Mutating an antibody against ribosomal protein bL9

The target is bacterial large ribosomal subunit protein bL9, whose residues carry no prefix here: MKVILLKDVKGLGKKDDVVNASDGYARNYLIPRGLGVEATESSIRQLKEKKRMEEEKKAREKKEAQDLAQRLNSTGVVIKVKAGNDKIFGSVTSKEIAEKLKEQHGIDVDKRKIMLEEPIKYLGTFYVDVWLYPEVTAKLKVVIEGE

The starting antibody Fv, with heavy (H:) and light (L:) chains each numbered sequentially, is: VH: QVQLQQSDAELVKPGASVKISCKASGYTFIGRAMHWVKQKPEQGLEWIGYINTERGSTKYNEKFKGKATLTADKSSSTAYMQLNSLTSEDSAVYFCKMGRIGYWGQGTTLTVSS VL: DIVMTQSQKFMSTSLGNRVSVTCKASQNVDYELAWFQQKPGQSPKTLIYSAELRGSGVPDRFTGSGSGTDFTLTINNVQSEDLAEYFCQQSKSSPRTFGGGTKLEIK

Modelled complex:
């Protein structure tokens, strides 16, 4: 009997593989435990459609991230802080950058995705990478100004 | 696509200095941190330090202060690491790594031999 | 200095298995932990940063988890190309420090 695996099965195959198994093994072990389904024209078609939908979802998510990256690349945040000469009192972290992105542009980004090397301690212009999706990274302009 | 191209392998005598280059392409060099990492055979990785490519400011692992000097040339998108007063303990593969995401160069093998 | 410990220096597995590589920090590093893969004769490649974010070109069978002091890199459905050494690195505190590495062998 041909079986589509729903999960990786050691010694048999990977998730979504079509494998040959004895009728007894398939009917009494694989199928009842949710490890596989009989490979019919219908079940193979369903598997192909599920994979197509997953790829389309990933493509949409990547496209949305690319659009956000373009927006972030042309956008900047301005953070006004107290400073003496060039050095600010305190520092600017990924948390403050995420908050200003929300405040100034309505953009929600998890602070863990803001790739700041160290807290910013000086006035000036800084560029910070923002991870948005696998293969998609934005470069955000961060301007630190005195009050 | 980001590429970091490092200079060729070096064979040098003890007491000499060497300058290893790392040229960035396919990514904005300015405003990034360029890190340097040492790897000896059968040993782990050691972080040497980084240079901020916009401001030229540096941060060093204390172990490498006086040994390594990091510089950058904005116009050529190239970072440099100079290693001074070389000994056999400096024989290693040296990597550049750009940013916190971590794009790595191909490595530069340094051999210090009398 | 924050010491990063990978207690398993060598691991052996078979194709299709799931393996977990562990990394322990001597102090809290929050989420500031990266995983690197180094194949024989190659430069390291970033697999995971910020404890759980996959790097460029990294298959989704690689996942990172943990925070604070205890971190895990999980490789699902191990492939022959996963023959490599795996390193963790913390970036919370200077100097940034690496784990000693875990060599993964595939039978």
């Amino acid at each position: 009997m041909k079986v589509i695996l729903l999960k990786d099965v050691k010694g048999l195959g990977k998730k979504d593989d079509v494998v040959n198994a004895s009728d007894g093994y398939a009917r009494n072990y694989l199928i009842p435990r949710g490890l596989g389904v009989e490979a019919t024209e219908s079940s193979i078609r369903q598997l192909k459609e599920k994979k197509r939908m997953e790829e389309e979802k990933k493509a949409r998510e990547k496209k949305e991230a690319q659009d956000l990256a373009q927006r972030l690349n042309s956008t900047g945040v301005v953070i006004k802080v107290k400073a003496g000469n060039d050095k600010i009192f305190g520092s600017v972290t990924s948390k403050e950058i995420a908050e200003k992105l929300k405040e100034q542009h309505g953009i929600d980004v998890d602070k863990r995705k803001i790739m700041l090397e160290e807290p910013i301690k000086y006035l000036g212009t800084f560029y910070v990478d923002v991870w948005l999706y696998p293969e998609v990274t934005a470069k955000l302009k961060v301007v630190i100004e005195g009050e | 696509q980001v590429q970091l191209q490092q200079s060729d392998a070096e064979l040098v005598k003890p007491g000499a200095s060497v300058k290893i280059s790392c040229k960035a392409s396919g990514y904005t060099f300015i405003g990034r941190a360029m890190h340097w990492v040492k790897q000896k055979p059968e040993q782990g990785l050691e972080w040497i330090g980084y240079i901020n490519t916009e401001r030229g400011s540096t941060k060093y692992n204390e172990k490498f202060k006086g040994k390594a000097t990091l510089t950058a040339d904005k116009s050529s998108s190239t970072a440099y690491m100079q290693l001074n007063s070389l000994t056999s303990e400096d024989s290693a593969v040296y990597f550049c790594k750009m940013g916190r995401i971590g794009y790595w160069g191909q490595g530069t093998t340094l051999t210090v031999s009398s | 200095d924050i010491v990063m410990t990978q207690s398993q220096k060598f691991m052996s597995t078979s194709l299709g298995n799931r393996v977990s590589v562990t990394c322990k920090a001597s102090q809290n590093v929050d989420y500031e932990l990266a995983w690197f893969q180094q194949k024989p004769g190659q430069s390291p490649k970033t697999l995971i940063y910020s404890a759980e974010l996959r790097g460029s070109g990294v298959p989704d069978r690689f996942t990172g988890s943990g925070s604070g002091t205890d971190f895990t890199l999980t490789i699902n459905n191990v492939q022959s190309e996963d023959l490599a050494e795996y390193f963790c690195q913390q970036s919370k505190s200077s100097p940034r420090t690496f784990g000693g590495g875990t060599k993964l062998e595939i039978k």

No experiment stands behind the structures or binding outcomes that follow; all are computed predictions.

Does H:E54→Q, in CDR-H2, leave predicted binding unchanged? Yes, essentially unchanged. The glutamate has no stable partner and the glutamine only grazes T125, so removing the charge seems to matter little here. The starting design remains the reference, the best design so far, on which each candidate is built.

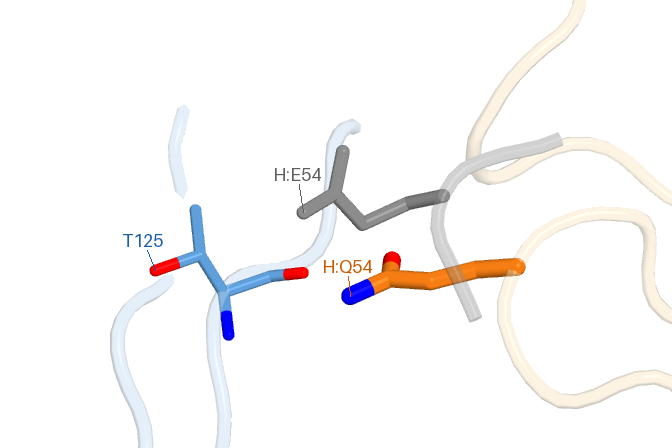
H:E54→Q beside T125, with the old side chain in gray, the new one in orange and the target in blue. Here and below, any dashes link polar atoms that lie close in one sampled model; a bond that most other predictions lack is treated as absent in the text.

Is H:I101→L, in CDR-H3, predicted to be enhancing, neutral or detrimental? Enhancing. Isoleucine rests against D129 and T137; leucine keeps both and also reaches M115. Moving the branch farther from the backbone probably fits this hydrophobic neighbor better, even though L:Y49 loses its hydrogen bond to W131. This candidate becomes the reference.

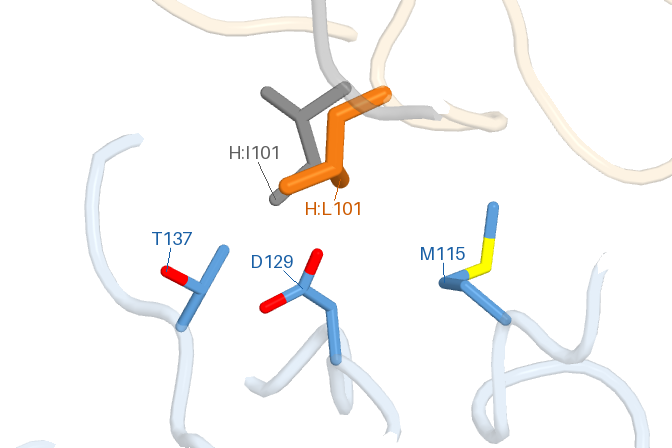
H:I101→L with M115, D129 and T137.

Can H:G31→D, H:A33→Y and H:N52→W together be regarded as beneficial for engaging the target? Yes, they are predicted to be beneficial. In CDR-H1, aspartate lies against Y127, which glycine only brushed, and forms a salt bridge with K139. Tyrosine extends alanine's contact with E117 to E118. In CDR-H2, tryptophan meets the rings of Y122 and F126, where asparagine had no lasting contact. Larger side chains plausibly fill unused space, though the credit cannot be divided. All three enter the reference.

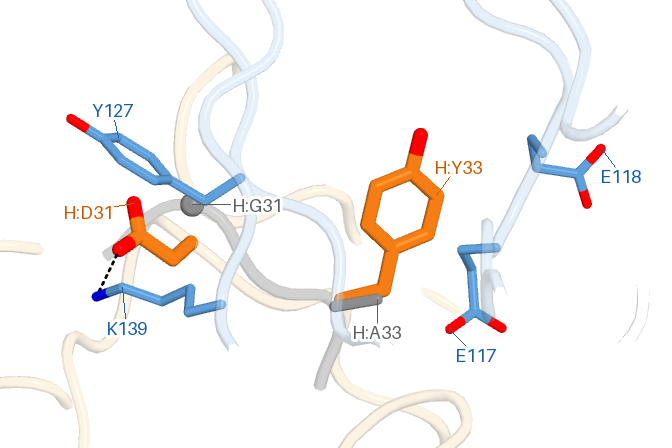
H:G31→D and H:A33→Y with E117, E118, Y127 and K139.

What is the call on H:R100→G, H:L101→G, L:Y49→F and L:E52→Y: keep, cut or indifferent? Cut; predicted binding worsens. The glycines strip CDR-H3 of its packing on M115, E117 and D129, leaving a backbone hydrogen bond to E117. L:F49 holds M115 but not W131, and L:Y52 trades a salt bridge with R112 for glancing contacts. Any of these losses could contribute.

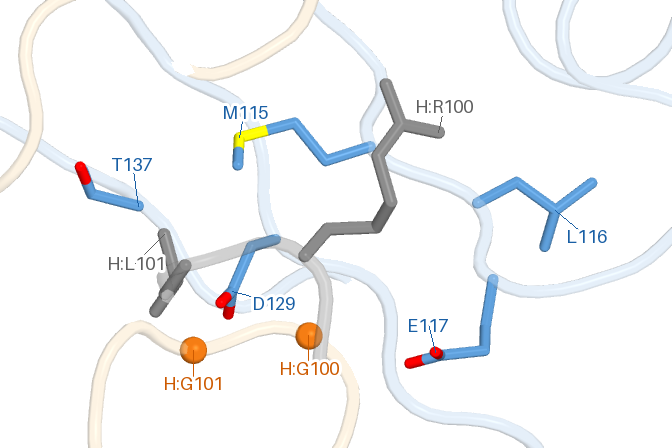
H:R100→G and H:L101→G with M115, L116, E117, D129 and T137.

Do H:Y50→W, H:R55→V, H:G99→N and L:L53→I strengthen or weaken the complex? They are predicted to weaken it greatly. H:W50 preserves the contacts with E118, L:I53 preserves those with K113 and W131, and H:N99 moves against E117. Valine, however, gives up the arginine's salt bridge with D86 and its packing on Y122, which H:W52 also loses. That CDR-H2 patch is a likely culprit, but it is not isolated.

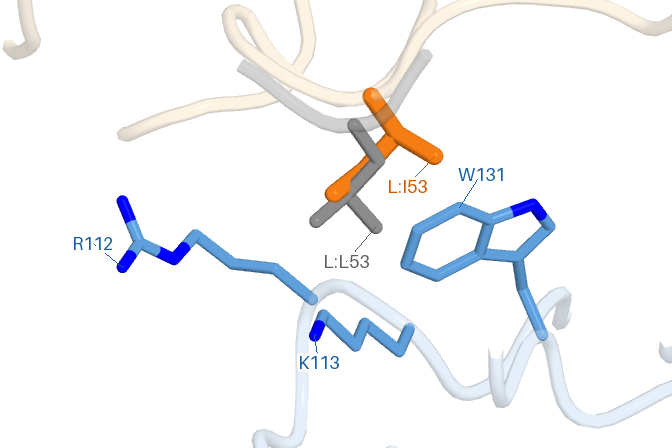
L:L53→I with R112, K113 and W131.

Do H:R32→F, H:Y50→R, H:L101→V and L:Y31→D leave predicted binding unchanged? No, it drops sharply. The antibody cannot be placed reliably, so the new contacts are unknown. The original residues engage D129, E118, M115 and R112, and phenylalanine in particular cannot replace the salt bridge from H:R32 to D129.

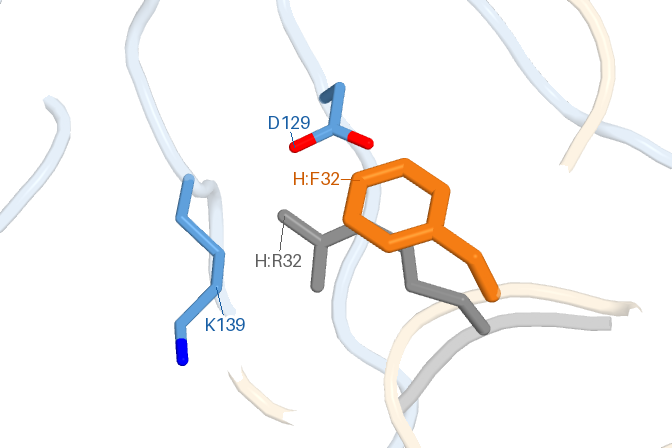
H:R32→F near D129 and K139, with the variant overlaid on the reference pose.

How should the predicted effect of L:Y31→V, in CDR-L1, be classified: enhancing, neutral or detrimental? Detrimental. Both side chains touch R112, so contact alone does not explain it. A broad aromatic face probably suits arginine's flat, charged end better than a small aliphatic group does. L:R54 also slips off P134.

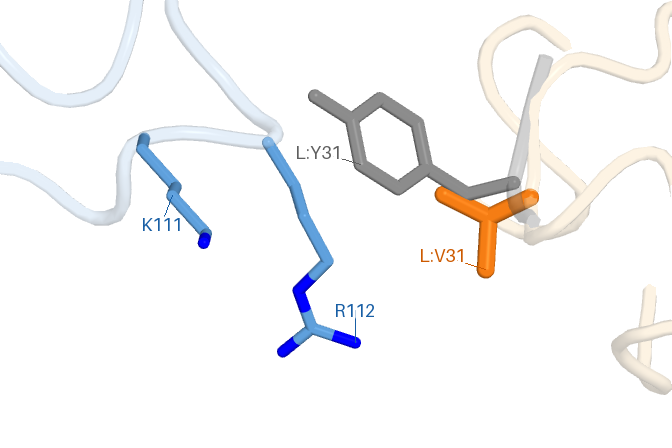
L:Y31→V with K111 and R112.

Can H:R100→S, L:L53→H, L:R54→L and L:R96→I be considered beneficial? No, they are predicted to be strongly detrimental. Serine loses the hydrogen bond to the L116 backbone but gains one to D129, histidine adds contact with R112, and L:L54 retains W131 and P134. The conspicuous loss is in CDR-L3, where L:R96 forms salt bridges with E117 and E118 and isoleucine engages nothing. Leaving that acidic pair less compensated may be costly, and H:L101 loses M115 as well.

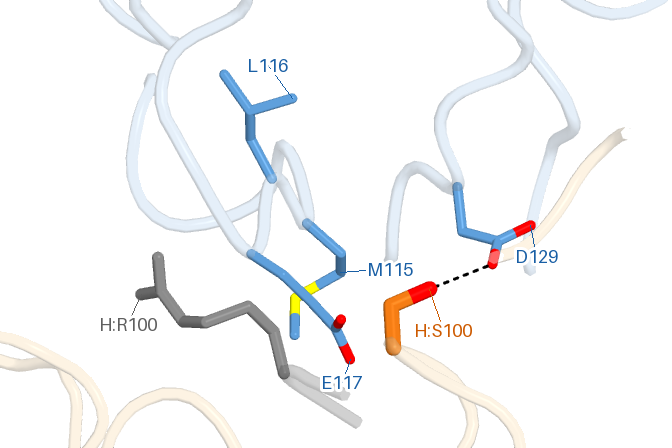
H:R100→S with M115, L116, E117 and D129.

Keep, cut or indifferent on H:H35→N, H:W52→N, H:E54→P and L:S50→L? Cut; predicted binding is much worse. H:N35 still hydrogen-bonds to E117 but packs less, H:N52 abandons Y122 and F126, and proline finds no partner. Leucine exchanges serine's hydrogen bond to the R112 backbone for contact with M115. CDR-H1 gains contacts around Y127 while losing its salt bridge to K139, an apparently poor trade overall.

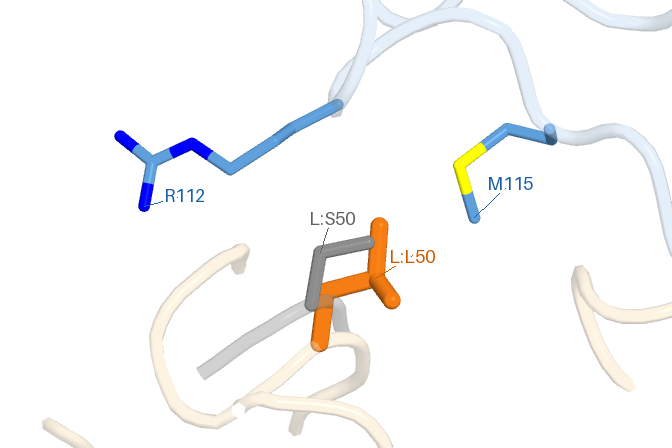
L:S50→L with R112 and M115.

Do H:R32→D, H:Y33→N, H:Y50→R and H:L101→I strengthen or weaken the modelled complex? They weaken it severely, and no trustworthy binding geometry emerges. In the reference arrangement, aspartate would face the like-charged D129, and both tyrosines around E117 and E118 would be gone. These are plausible causes only.

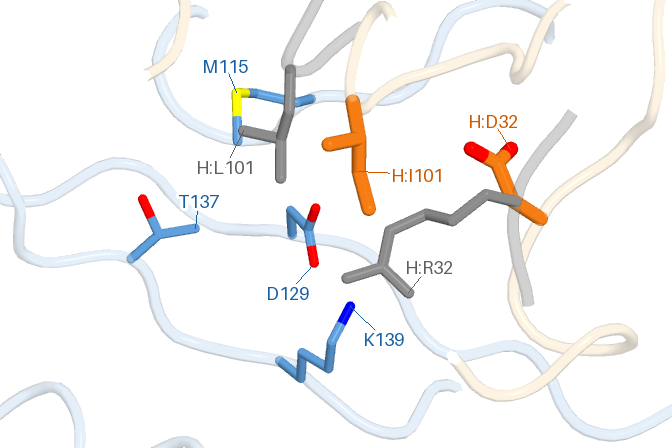
H:L101→I and H:R32→D with M115, D129, T137 and K139.

Does H:M34→F, in CDR-H1, leave predicted binding unchanged? Yes, about the same. Neither side chain makes a lasting contact with the target. Nearby H:D31 loses Y127 and K139 without evident cost, which cautions against leaning on any single modelled contact. The reference keeps methionine.

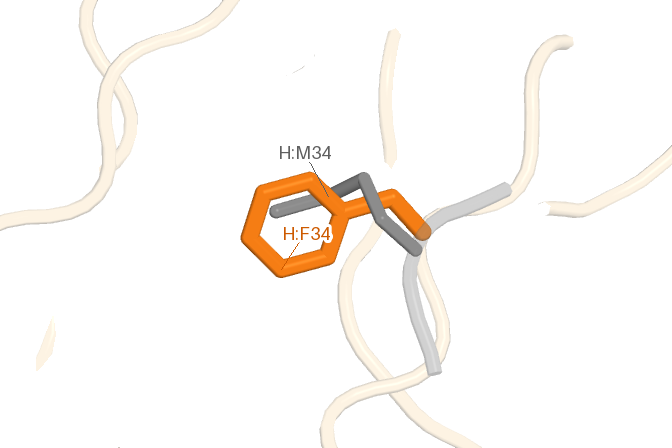
H:M34→F, with no target residue close enough to be drawn.

Is the expected effect of L:Y31→N enhancing, neutral or detrimental? Detrimental. Asparagine only skims R112, where tyrosine lies against it. Elsewhere, the H:Y50 hydrogen bond to E118 and the L:D60 salt bridge to K58 disappear. With both a polar and a hydrophobic smaller residue faring worse, the ring itself seems to matter.

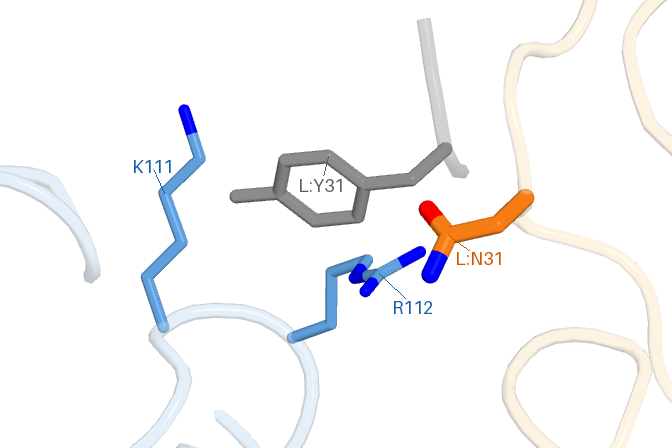
L:Y31→N with K111 and R112.

Can H:R32→K, H:Y50→R, H:L101→D and L:E52→D be regarded as beneficial? No, the prediction is detrimental. H:K32 and L:D52 preserve the salt bridges to D129 and R112, and H:R50 replaces tyrosine's hydrogen bond and packing on E118 with a salt bridge. But H:D101 gives up M115 and puts a negative charge beside D129, which may outweigh those pairings. H:D31 also loses Y127 and K139.

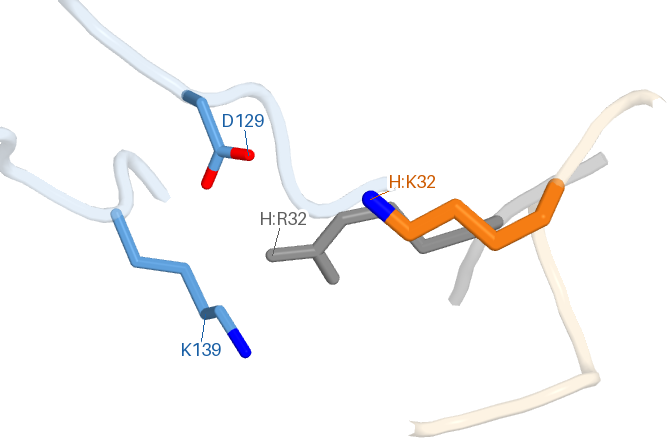
H:R32→K with D129 and K139.

What is the call on H:Y33→N, L:Y31→N, L:Y49→S and L:R54→K? Cut; predicted binding worsens greatly. The model settles on no dependable placement. The tyrosines removed cover E117 and E118, R112, and M115 and W131 respectively, while L:R54 lies by P134. L:Y31→N is unfavorable alone, and shedding more aromatic surface probably adds to the damage.

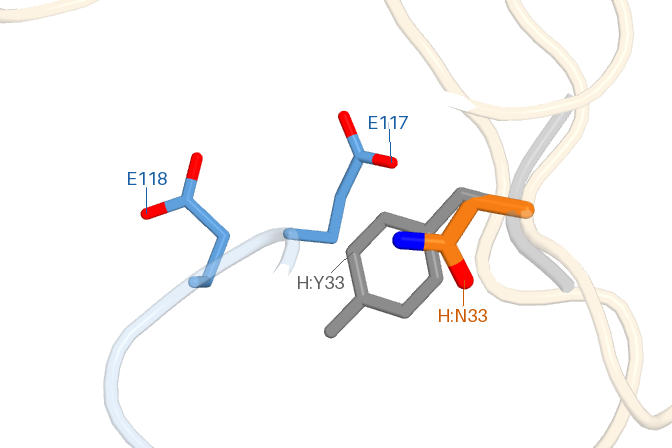
H:Y33→N near E117 and E118, with the variant superimposed on the reference pose.

Do H:T28→S, H:E54→Q, H:R100→P and L:G55→A strengthen or weaken the complex? They are predicted to strengthen it. Proline forgoes arginine's hydrogen bonds to L116 and E117 but sits against M115, E117 and now D129, and may stiffen CDR-H3. Glutamine hydrogen-bonds to the T125 backbone and contacts F126. Since that mutation was neutral alone in the starting design, any benefit presumably depends on its surroundings. H:S28 grazes K139 as threonine did, and L:A55 loses glycine's faint contact with E135, although neighboring L:S56 now lies against that residue. All four pass into the reference.

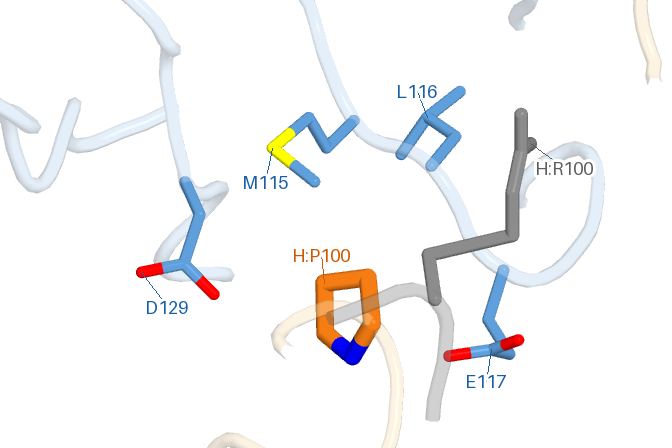
H:R100→P with M115, L116, E117 and D129.

Do H:D31→G, H:Q54→E and H:P100→R leave predicted binding unchanged? No, it falls steeply. These reversions remove the salt bridge to K139, the hydrogen bond to T125 and close packing on F126, Y127 and D129. Arginine recovers its hydrogen bonds, but H:Y33 loses contact with E118 and H:Y50 its hydrogen bond there. The result supports the three replaced residues as a group, without ranking them.

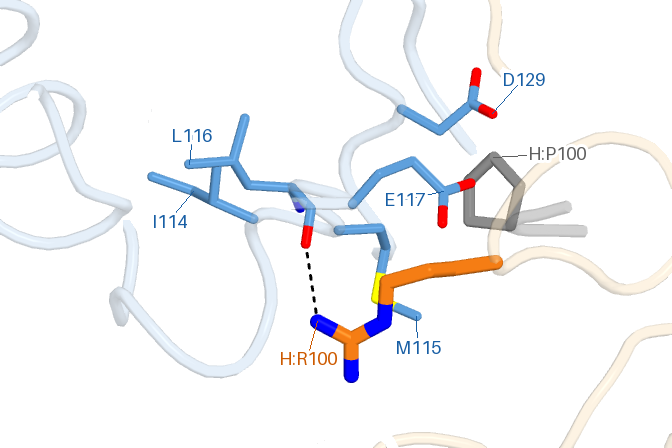
H:P100→R with I114, M115, L116, E117 and D129.

Are L:Y49→R, L:L53→R and L:S56→T predicted to be enhancing, neutral or detrimental? Detrimental. L:R49 keeps M115 but loses W131. L:R53 retains leucine's contacts with K113 and W131 while bringing positive charge near R112, and threonine loses serine's hydrogen bond to E135. Repulsion from this basic stretch is a reasonable, unproven explanation.

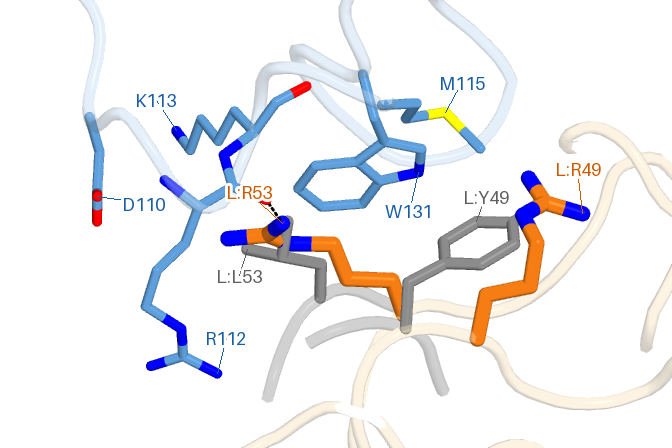
L:L53→R and L:Y49→R with D110, R112, K113, M115 and W131.

The best design overall, predicted to bind far better than the start and with a confidently modelled interface, carries H:T28→S, H:G31→D, H:A33→Y, H:N52→W, H:E54→Q, H:R100→P, H:I101→L and L:G55→A: VH: QVQLQQSDAELVKPGASVKISCKASGYSFIDRYMHWVKQKPEQGLEWIGYIWTQRGSTKYNEKFKGKATLTADKSSSTAYMQLNSLTSEDSAVYFCKMGPLGYWGQGTTLTVSS VL: DIVMTQSQKFMSTSLGNRVSVTCKASQNVDYELAWFQQKPGQSPKTLIYSAELRASGVPDRFTGSGSGTDFTLTINNVQSEDLAEYFCQQSKSSPRTFGGGTKLEIK

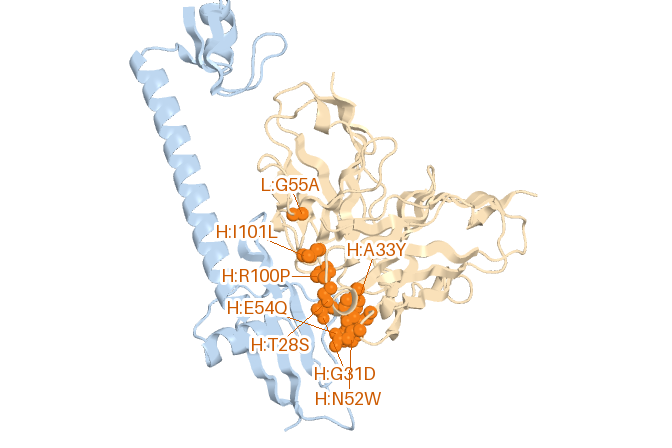
The final complex, with the target in pale blue, the antibody in pale orange and the mutated side chains as orange spheres.

What does bL9 want from a binder? The predictions most directly favor leucine at H:101, reaching M115, and tyrosine at L:31, against R112, since single mutations test both. The remaining preferences rest on grouped mutations and modelled contacts. Around E117 and E118, they favor positive charge at L:R96 and H:K59, with hydrogen bonding or ring packing from H:Y33, H:H35 and H:Y50. Along Y122 to Y127, they favor a large aromatic at H:52 and a neutral amide at H:54. Compact H:P100 suits the surface by M115 and D129, while L:Y49 and L:L53 cover W131. Charges are best matched locally, as in H:D31 with K139, H:R32 with D129, H:R55 with D86 and L:E52 with R112. The predictions disfavor acids beside D129, added positive charge near R112, glycines that hollow out CDR-H3, and small replacements for the interface aromatics.